# Mutating a minibinder against a bacterial MarR family regulator

The target is a bacterial DNA-binding transcriptional regulator of the MarR family.

Target sequence: MTRQTRSTTTRPIKTKASDKAGGSDSLDNGFLETLVGYNTRRAWSQISAVFSERMAPYGLKQVDFSVLSLLTHNPGATSRQLCATLDILPPNLVNLIAALDSRGLIERRPHPRDGRAVGLYLTAAGEKLTRETEQAVVQLELDASAKLNARERETLIRLLQKLYL

Starting binder: EFKELIRKYLDDDEYELLLEFYRESQGRNQEFFRGKSLDEYFYVFLKNLEDEDELLDLYEDEEEREIFAKLWAAYEEYERRRQ

Modelled complex:
Amino acid sequence: MTRQTRSTTTRPIKTKASDKAGGSDSLDNGFLETLVGYNTRRAWSQISAVFSERMAPYGLKQVDFSVLSLLTHNPGATSRQLCATLDILPPNLVNLIAALDSRGLIERRPHPRDGRAVGLYLTAAGEKLTRETEQAVVQLELDASAKLNARERETLIRLLQKLYL
Amino acid sequence: EFKELIRKYLDDDEYELLLEFYRESQGRNQEFFRGKSLDEYFYVFLKNLEDEDELLDLYEDEEEREIFAKLWAAYEEYERRRQ
């Protein structure tokens, strides 16, 4: 095939010992690029890097933010409901809740419908931080997906949800 | 010492199920718990709960609830020894 000469004119592949970084000596990843799992991992790596950078001043990881967002929209949610919604294990959630509580962002109260179960609520400081960070997250999501138009972004979200809902 | 109390309260089959929980948590990419031994992992989990009811509310399965109730008893004894 005559077009293979363009692929061979870029650069020879360096030995394993001399180049593992990629970039100017990129490998043929054409097969991997056909895989949903490969592409979702690459896309997630990009989005998570933007999230970490933008949210560092607030001291929030993605899951911290997700908990705060769920609580502003679902006051009184229980830890079990948060685990189910976010698909995280109870020990991890409980540690995260303790950290947010120690920052004065959330508080425990008797569940509004079941006095036996503990309900979680944002404090005034938690509500303020959540409002600020929800605005920041909207913007960072637009920046991280800037190569997609609104329709493409909506379609991507719908397709991804089909994989885990 | 907490490790010994866990082994005191759980029989071998119950301890094996607790090990399965621990190994699942290590397979998930959670930086906070990474590198913790089983007893350290569960100690951190339990110390961040207010009481046994909060712990048991996290689990619906009766077998899991029984194991975690025993784990809580071990935790309470451990805390008493430290006082």

All structures and binding outcomes here came from computational prediction, not from measurement.

## Ser25 to Arg

Changing binder Ser25 to Arg was predicted to diminish binding sharply. The serine, in helix 2, had only grazed target Leu89, and with arginine the binder could not be placed reliably. A long, charged side chain may fit poorly beside that leucine. The starting design remained the incumbent.

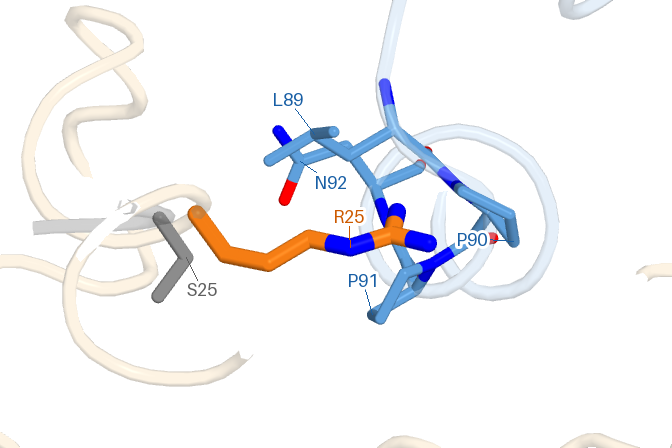
Ser25 to Arg, overlaid on the earlier pose near target Leu89, Pro90, Pro91 and Asn92, with the old side chain gray, the new one orange and target residues blue. The close-ups each come from a single predicted structure, whose polar contacts are dashed; a bond that most other predictions lack is treated as absent in the text.

## Gln30 to Glu and Phe32 to Ala

The mutant combining Gln30 to Glu with Phe32 to Ala came out ahead in the prediction and became the incumbent. In this binder loop, Glu30 lay against target Asn92 as the glutamine had, while Ala32 kept only a trace of the phenylalanine's contact with target Asn95. Binder Asn48 lost a backbone hydrogen bond to target Arg108. Removing the ring may have let the loop settle, but neither mutation can be credited alone.

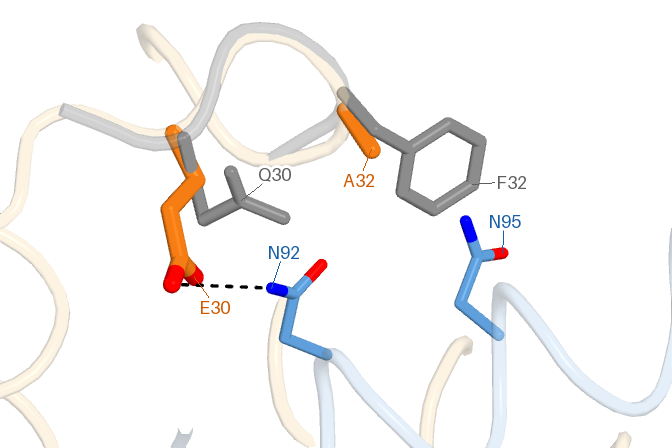
Gln30 to Glu and Phe32 to Ala, with target Asn92 and Asn95.

## Asn48 to Ser

Predicted affinity was lower with Asn48 to Ser, so the incumbent stayed. Asparagine in binder helix 3 had reached target Ala98, whereas the shorter serine rested on target Val94. Binder Glu50 also came close to target Asp101, and repulsion between these acids may have contributed.

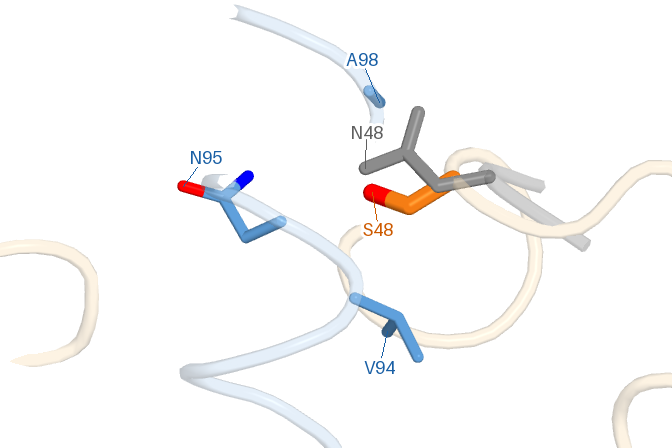
Asn48 to Ser, with target Val94, Asn95 and Ala98.

## Leu55 to Phe

The Leu55 to Phe mutant scored far below the incumbent in the prediction and was dropped. Neither side chain at this helix 4 position made lasting contact with the target, yet a salt bridge between binder Glu31 and target Lys61 disappeared. Local contacts do not explain the result, though the ring might have disturbed the binder's own packing.

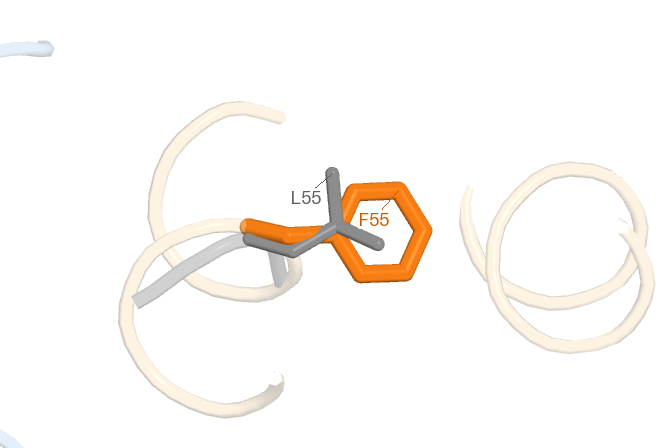
Leu55 to Phe, with no target residue near enough to draw.

## Leu49 to Thr

With Leu49 to Thr, the binder was predicted to bind more tightly, and this mutant became the incumbent. Leucine, in the loop after helix 3, had leaned on target Val94, which threonine merely brushed.

The gains lay elsewhere. Binder Glu30 now met target Ile88 and hydrogen-bonded to the backbone of target Leu89, and the backbone of binder Glu31 bonded to target Asn92. Binder Phe33 left target Pro91, Asn92 and Asn95. The smaller residue plausibly let the binder reseat, exchanging aromatic packing for hydrogen bonds.

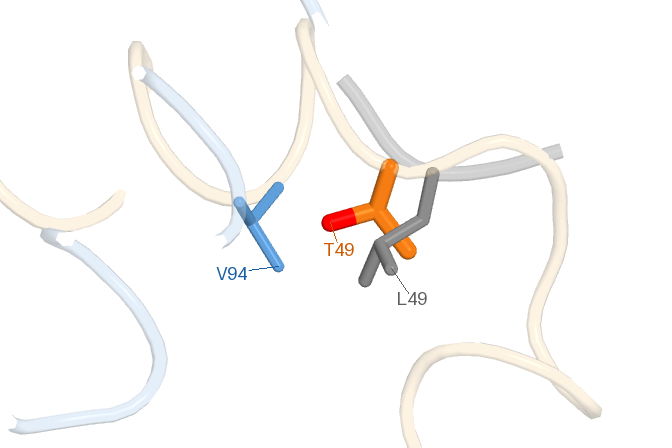
Leu49 to Thr, with target Val94.

## Glu24 to Tyr and Phe45 to Leu

Pairing Glu24 to Tyr with Phe45 to Leu lowered predicted affinity greatly, and neither was kept. Both new residues retained the old partners: target Leu89 for position 24 in helix 2, and target Pro90, Pro91 and Val94 for position 45 in helix 3. However, binder Glu30 lost its backbone partner at Leu89, and the Glu31 bridge to target Lys61 broke. Keeping the same neighbors apparently did not preserve the fit.

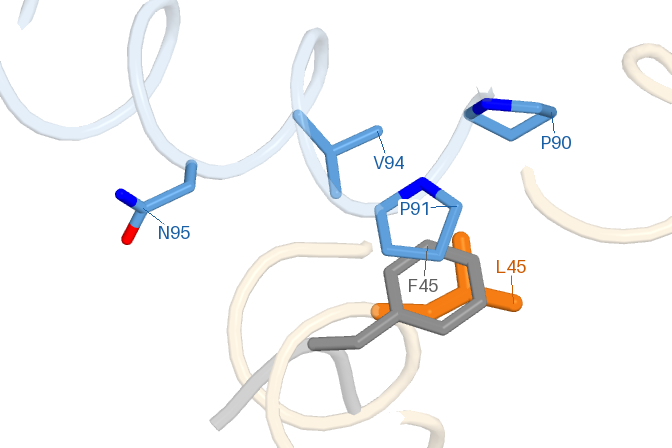
Phe45 to Leu, with target Pro90, Pro91, Val94 and Asn95.

## Glu24 to Leu and Glu30 to Met

Glu24 to Leu together with Glu30 to Met fell far behind in the prediction, leaving the incumbent in place. Leu24 hardly reached target Leu89, and Met30 gave up the glutamate's contacts with target Ile88, Leu89 and Asn92. Binder Arg28 also lost its hydrogen bond to the backbone of target Asp87. Methionine cannot match a carboxylate in accepting a hydrogen bond, which may explain part of the loss.

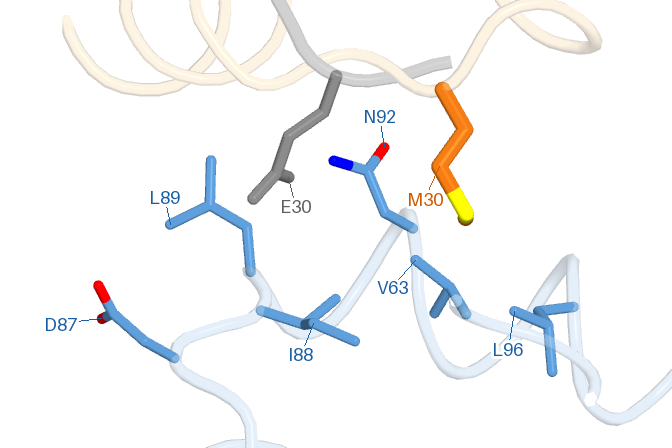
Glu30 to Met, with target Val63, Asp87, Ile88, Leu89, Asn92 and Leu96.

## Glu60 to Asp

Shortening Glu60 to Asp was predicted to weaken binding, so glutamate stayed. In the loop after helix 4, it had formed a salt bridge with target Arg80. Aspartate still touched the arginine but lost the bridge, probably because it is one carbon shorter. Binder Glu30 also slipped off target Ile88 and Leu89 as binder Phe33 returned to the interface.

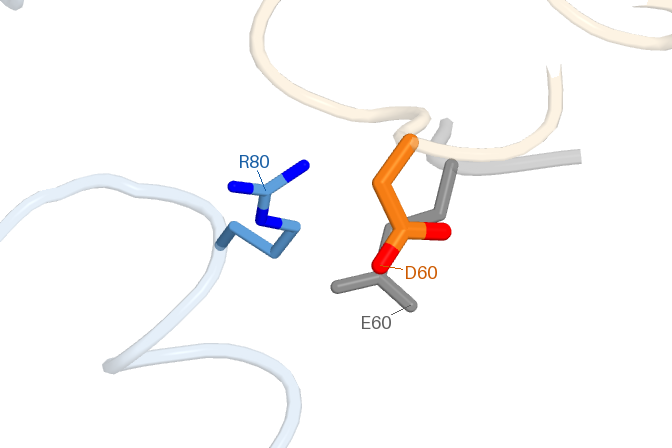
Glu60 to Asp, with target Arg80.

## Leu58 to Val and Tyr59 to His

The mutant carrying Leu58 to Val and Tyr59 to His scored well below the incumbent in the prediction and was discarded. Leu58 in helix 4 had covered target Ser79 and Pro90, and the adjoining Tyr59 also lay on Pro90. The mutant gave no trustworthy binding arrangement, so any explanation is tentative, but both replacements offer less nonpolar surface to the proline.

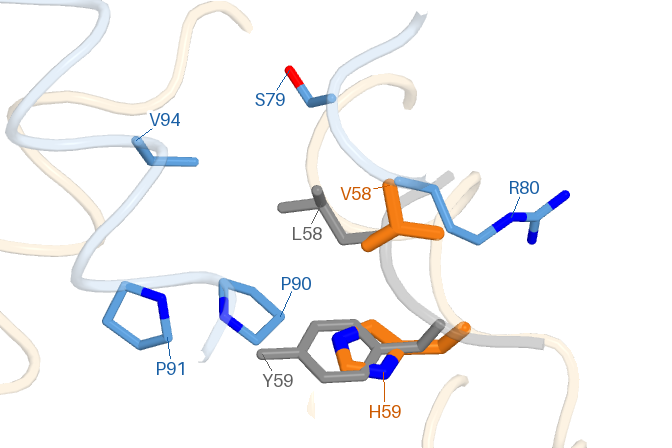
Leu58 to Val and Tyr59 to His, overlaid on the earlier pose near target Ser79, Arg80, Pro90, Pro91 and Val94.

## Ala32 to His

Predicted affinity dropped steeply with Ala32 to His, and alanine was retained. In the incumbent it nestled against target Pro91 and Asn92, with its backbone hydrogen-bonded to Asn92. Histidine found no stable partner, and binder Glu30 and Glu31 lost their hydrogen bonds to target Leu89 and Asn92. The ring was probably too bulky for this arrangement of the loop.

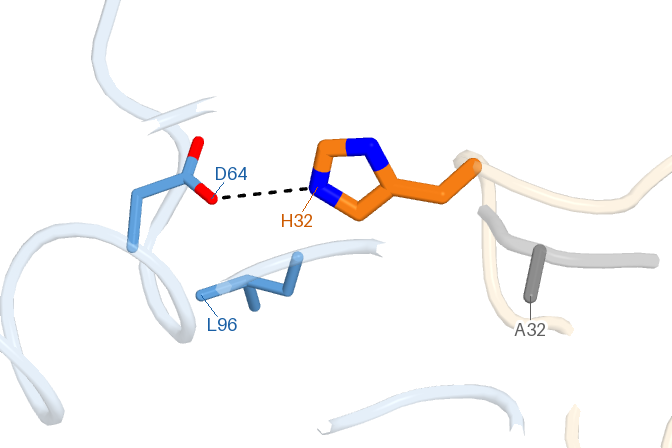
Ala32 to His, with the old binder overlaid on the new pose near target Asp64 and Leu96.

## Glu30 to Tyr and Ala32 to Asn

Combining Glu30 to Tyr with Ala32 to Asn was predicted to diminish binding greatly, and the incumbent held. Tyr30 touched target Leu89 and Asn92 but lacked the glutamate's hydrogen bond. Asn32 left target Pro91 and Asn92 to bond with target Lys61, while binder Asn48 lost contact with target Val94 and Asn95. The new bond apparently could not compensate.

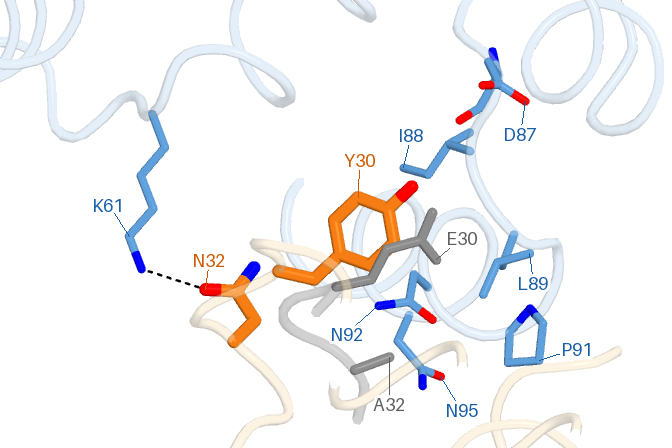
Glu30 to Tyr and Ala32 to Asn, with target Lys61, Asp87, Ile88, Leu89, Pro91, Asn92 and Asn95.

## Ala32 to Glu and Thr49 to Ser

With Ala32 to Glu and Thr49 to Ser, the binder was predicted to bind more weakly, so neither was carried forward. Ser49 skimmed target Val94 much as threonine had. Glu32 abandoned target Pro91 and Asn92 for target Lys61, and binder Glu31 lost its bridge to that lysine. This again suggests that larger residues at 32 displace the loop, although the serine's share is unknown.

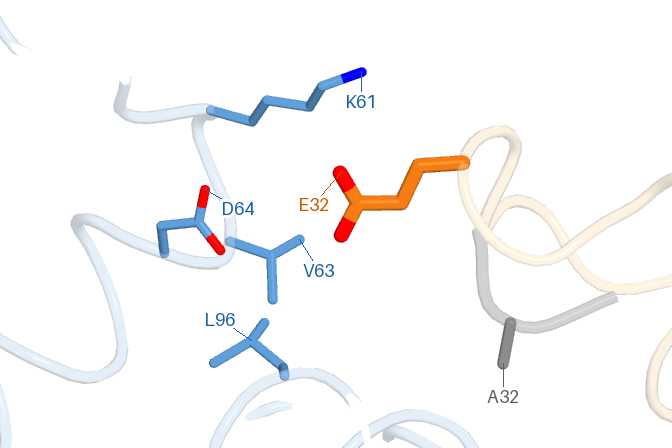
Ala32 to Glu, with the old binder overlaid on the new pose near target Lys61, Val63, Asp64 and Leu96.

## Ser25 to Tyr and Tyr41 to Leu

Ser25 to Tyr plus Tyr41 to Leu came out far behind in the prediction and was set aside. Tyr25 made fuller contact than serine, reaching target Leu89 and Pro91, but Leu41 in helix 3 lost the old ring's contact with Pro91. Binder Glu30 came away from target Ile88 and Leu89. Crowding at 25 would fit the earlier arginine result, though the missing ring at 41 could matter as much.

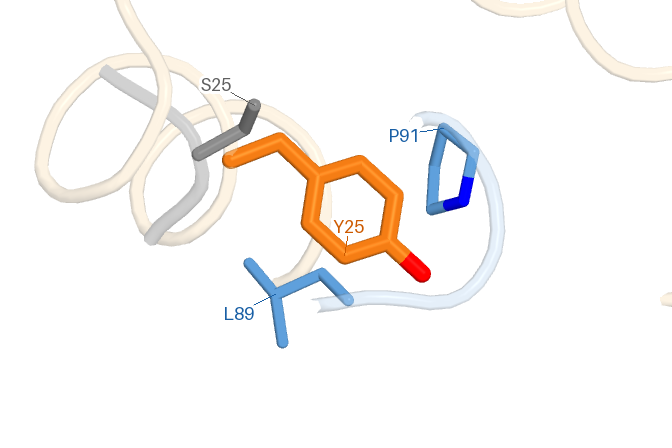
Ser25 to Tyr, with target Leu89 and Pro91.

## Phe45 to Gln and Asp57 to Glu

Predicted affinity was much lower for Phe45 to Gln with Asp57 to Glu, and the incumbent stood. Gln45 kept target Pro91 and Val94 but lost Pro90. Glu57 in helix 4 preserved the backbone hydrogen bond to target Arg80 and added contact with target Ala117. Binder Glu31 lost its bonds to target Lys61 and Asn92. A polar amide on a nonpolar patch seems the likelier cause, but it was not tested alone.

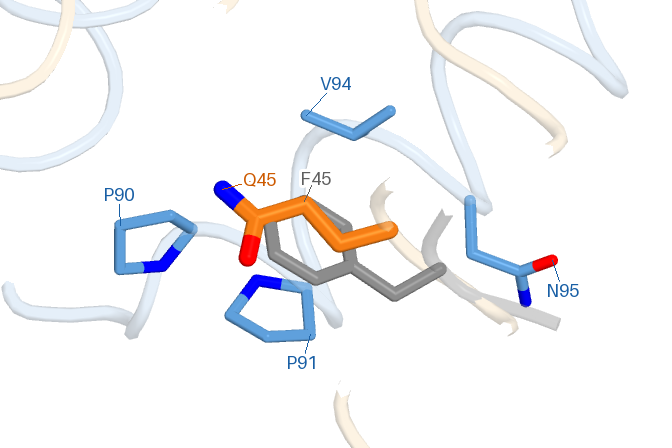
Phe45 to Gln, with target Pro90, Pro91, Val94 and Asn95.

## Glu31 to Arg

The Glu31 to Arg mutant was predicted to bind far more weakly and was not kept. Glutamate had paired with target Lys61 and bonded through its backbone to target Asn92. Arginine held neither, and binder Glu30 also lost target Ile88 and Leu89. Repulsion from the lysine probably pushed the loop away.

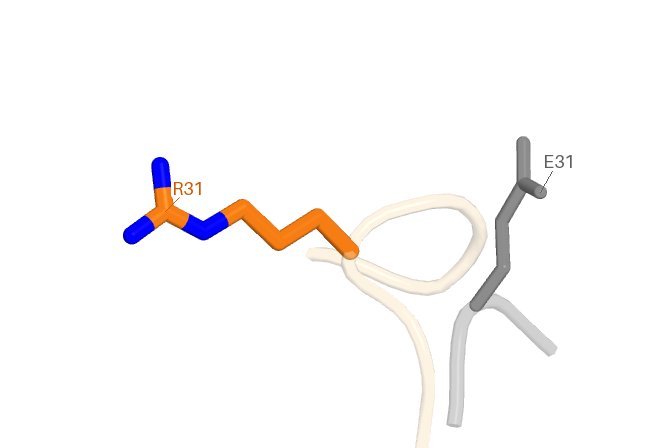
Glu31 to Arg, with the old binder overlaid on the new pose and no target residue near enough to draw.

## The resulting design and the target's preferences

The best design carried Gln30 to Glu, Phe32 to Ala and Leu49 to Thr. It scored far above the start in the prediction, with a confidently modelled interface.

Final binder: EFKELIRKYLDDDEYELLLEFYRESQGRNEEAFRGKSLDEYFYVFLKNTEDEDELLDLYEDEEEREIFAKLWAAYEEYERRRQ

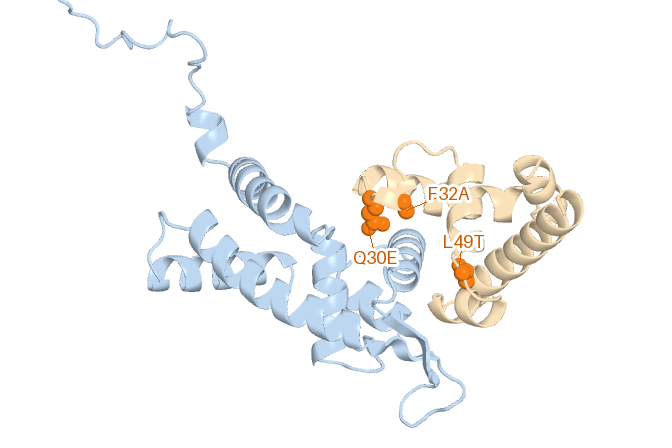
The whole final complex, with the target pale blue, the binder pale orange and side chains that differ from the start as orange spheres.

The predictions favor large nonpolar or aromatic side chains around target Pro90, Pro91 and Val94, supplied by binder Tyr41, Phe45, Leu58 and Tyr59. Every mutant that reduced these fared much worse, although each carried a second mutation.

Beside that patch, they favor a closely fitted binder loop: Glu30 to bond with the target's Leu89 backbone, an acid at 31 for target Lys61, and a small Ala32 against target Pro91 and Asn92. Binder Glu60 was preferred to aspartate for reaching target Arg80, Asn48 to serine near target Asn95 and Ala98, and Thr49 to leucine beside target Val94. Binder Arg28 and Glu54 formed salt bridges with target Asp87 and Arg108, but were never varied.

The predictions argue against bulk at binder positions 25 and 32, a positive charge at 31, and phenylalanine at 55. They also warn against judging a mutation only by its neighbors, since changes far along the chain repeatedly cost the loop at 30 to 32 its contacts.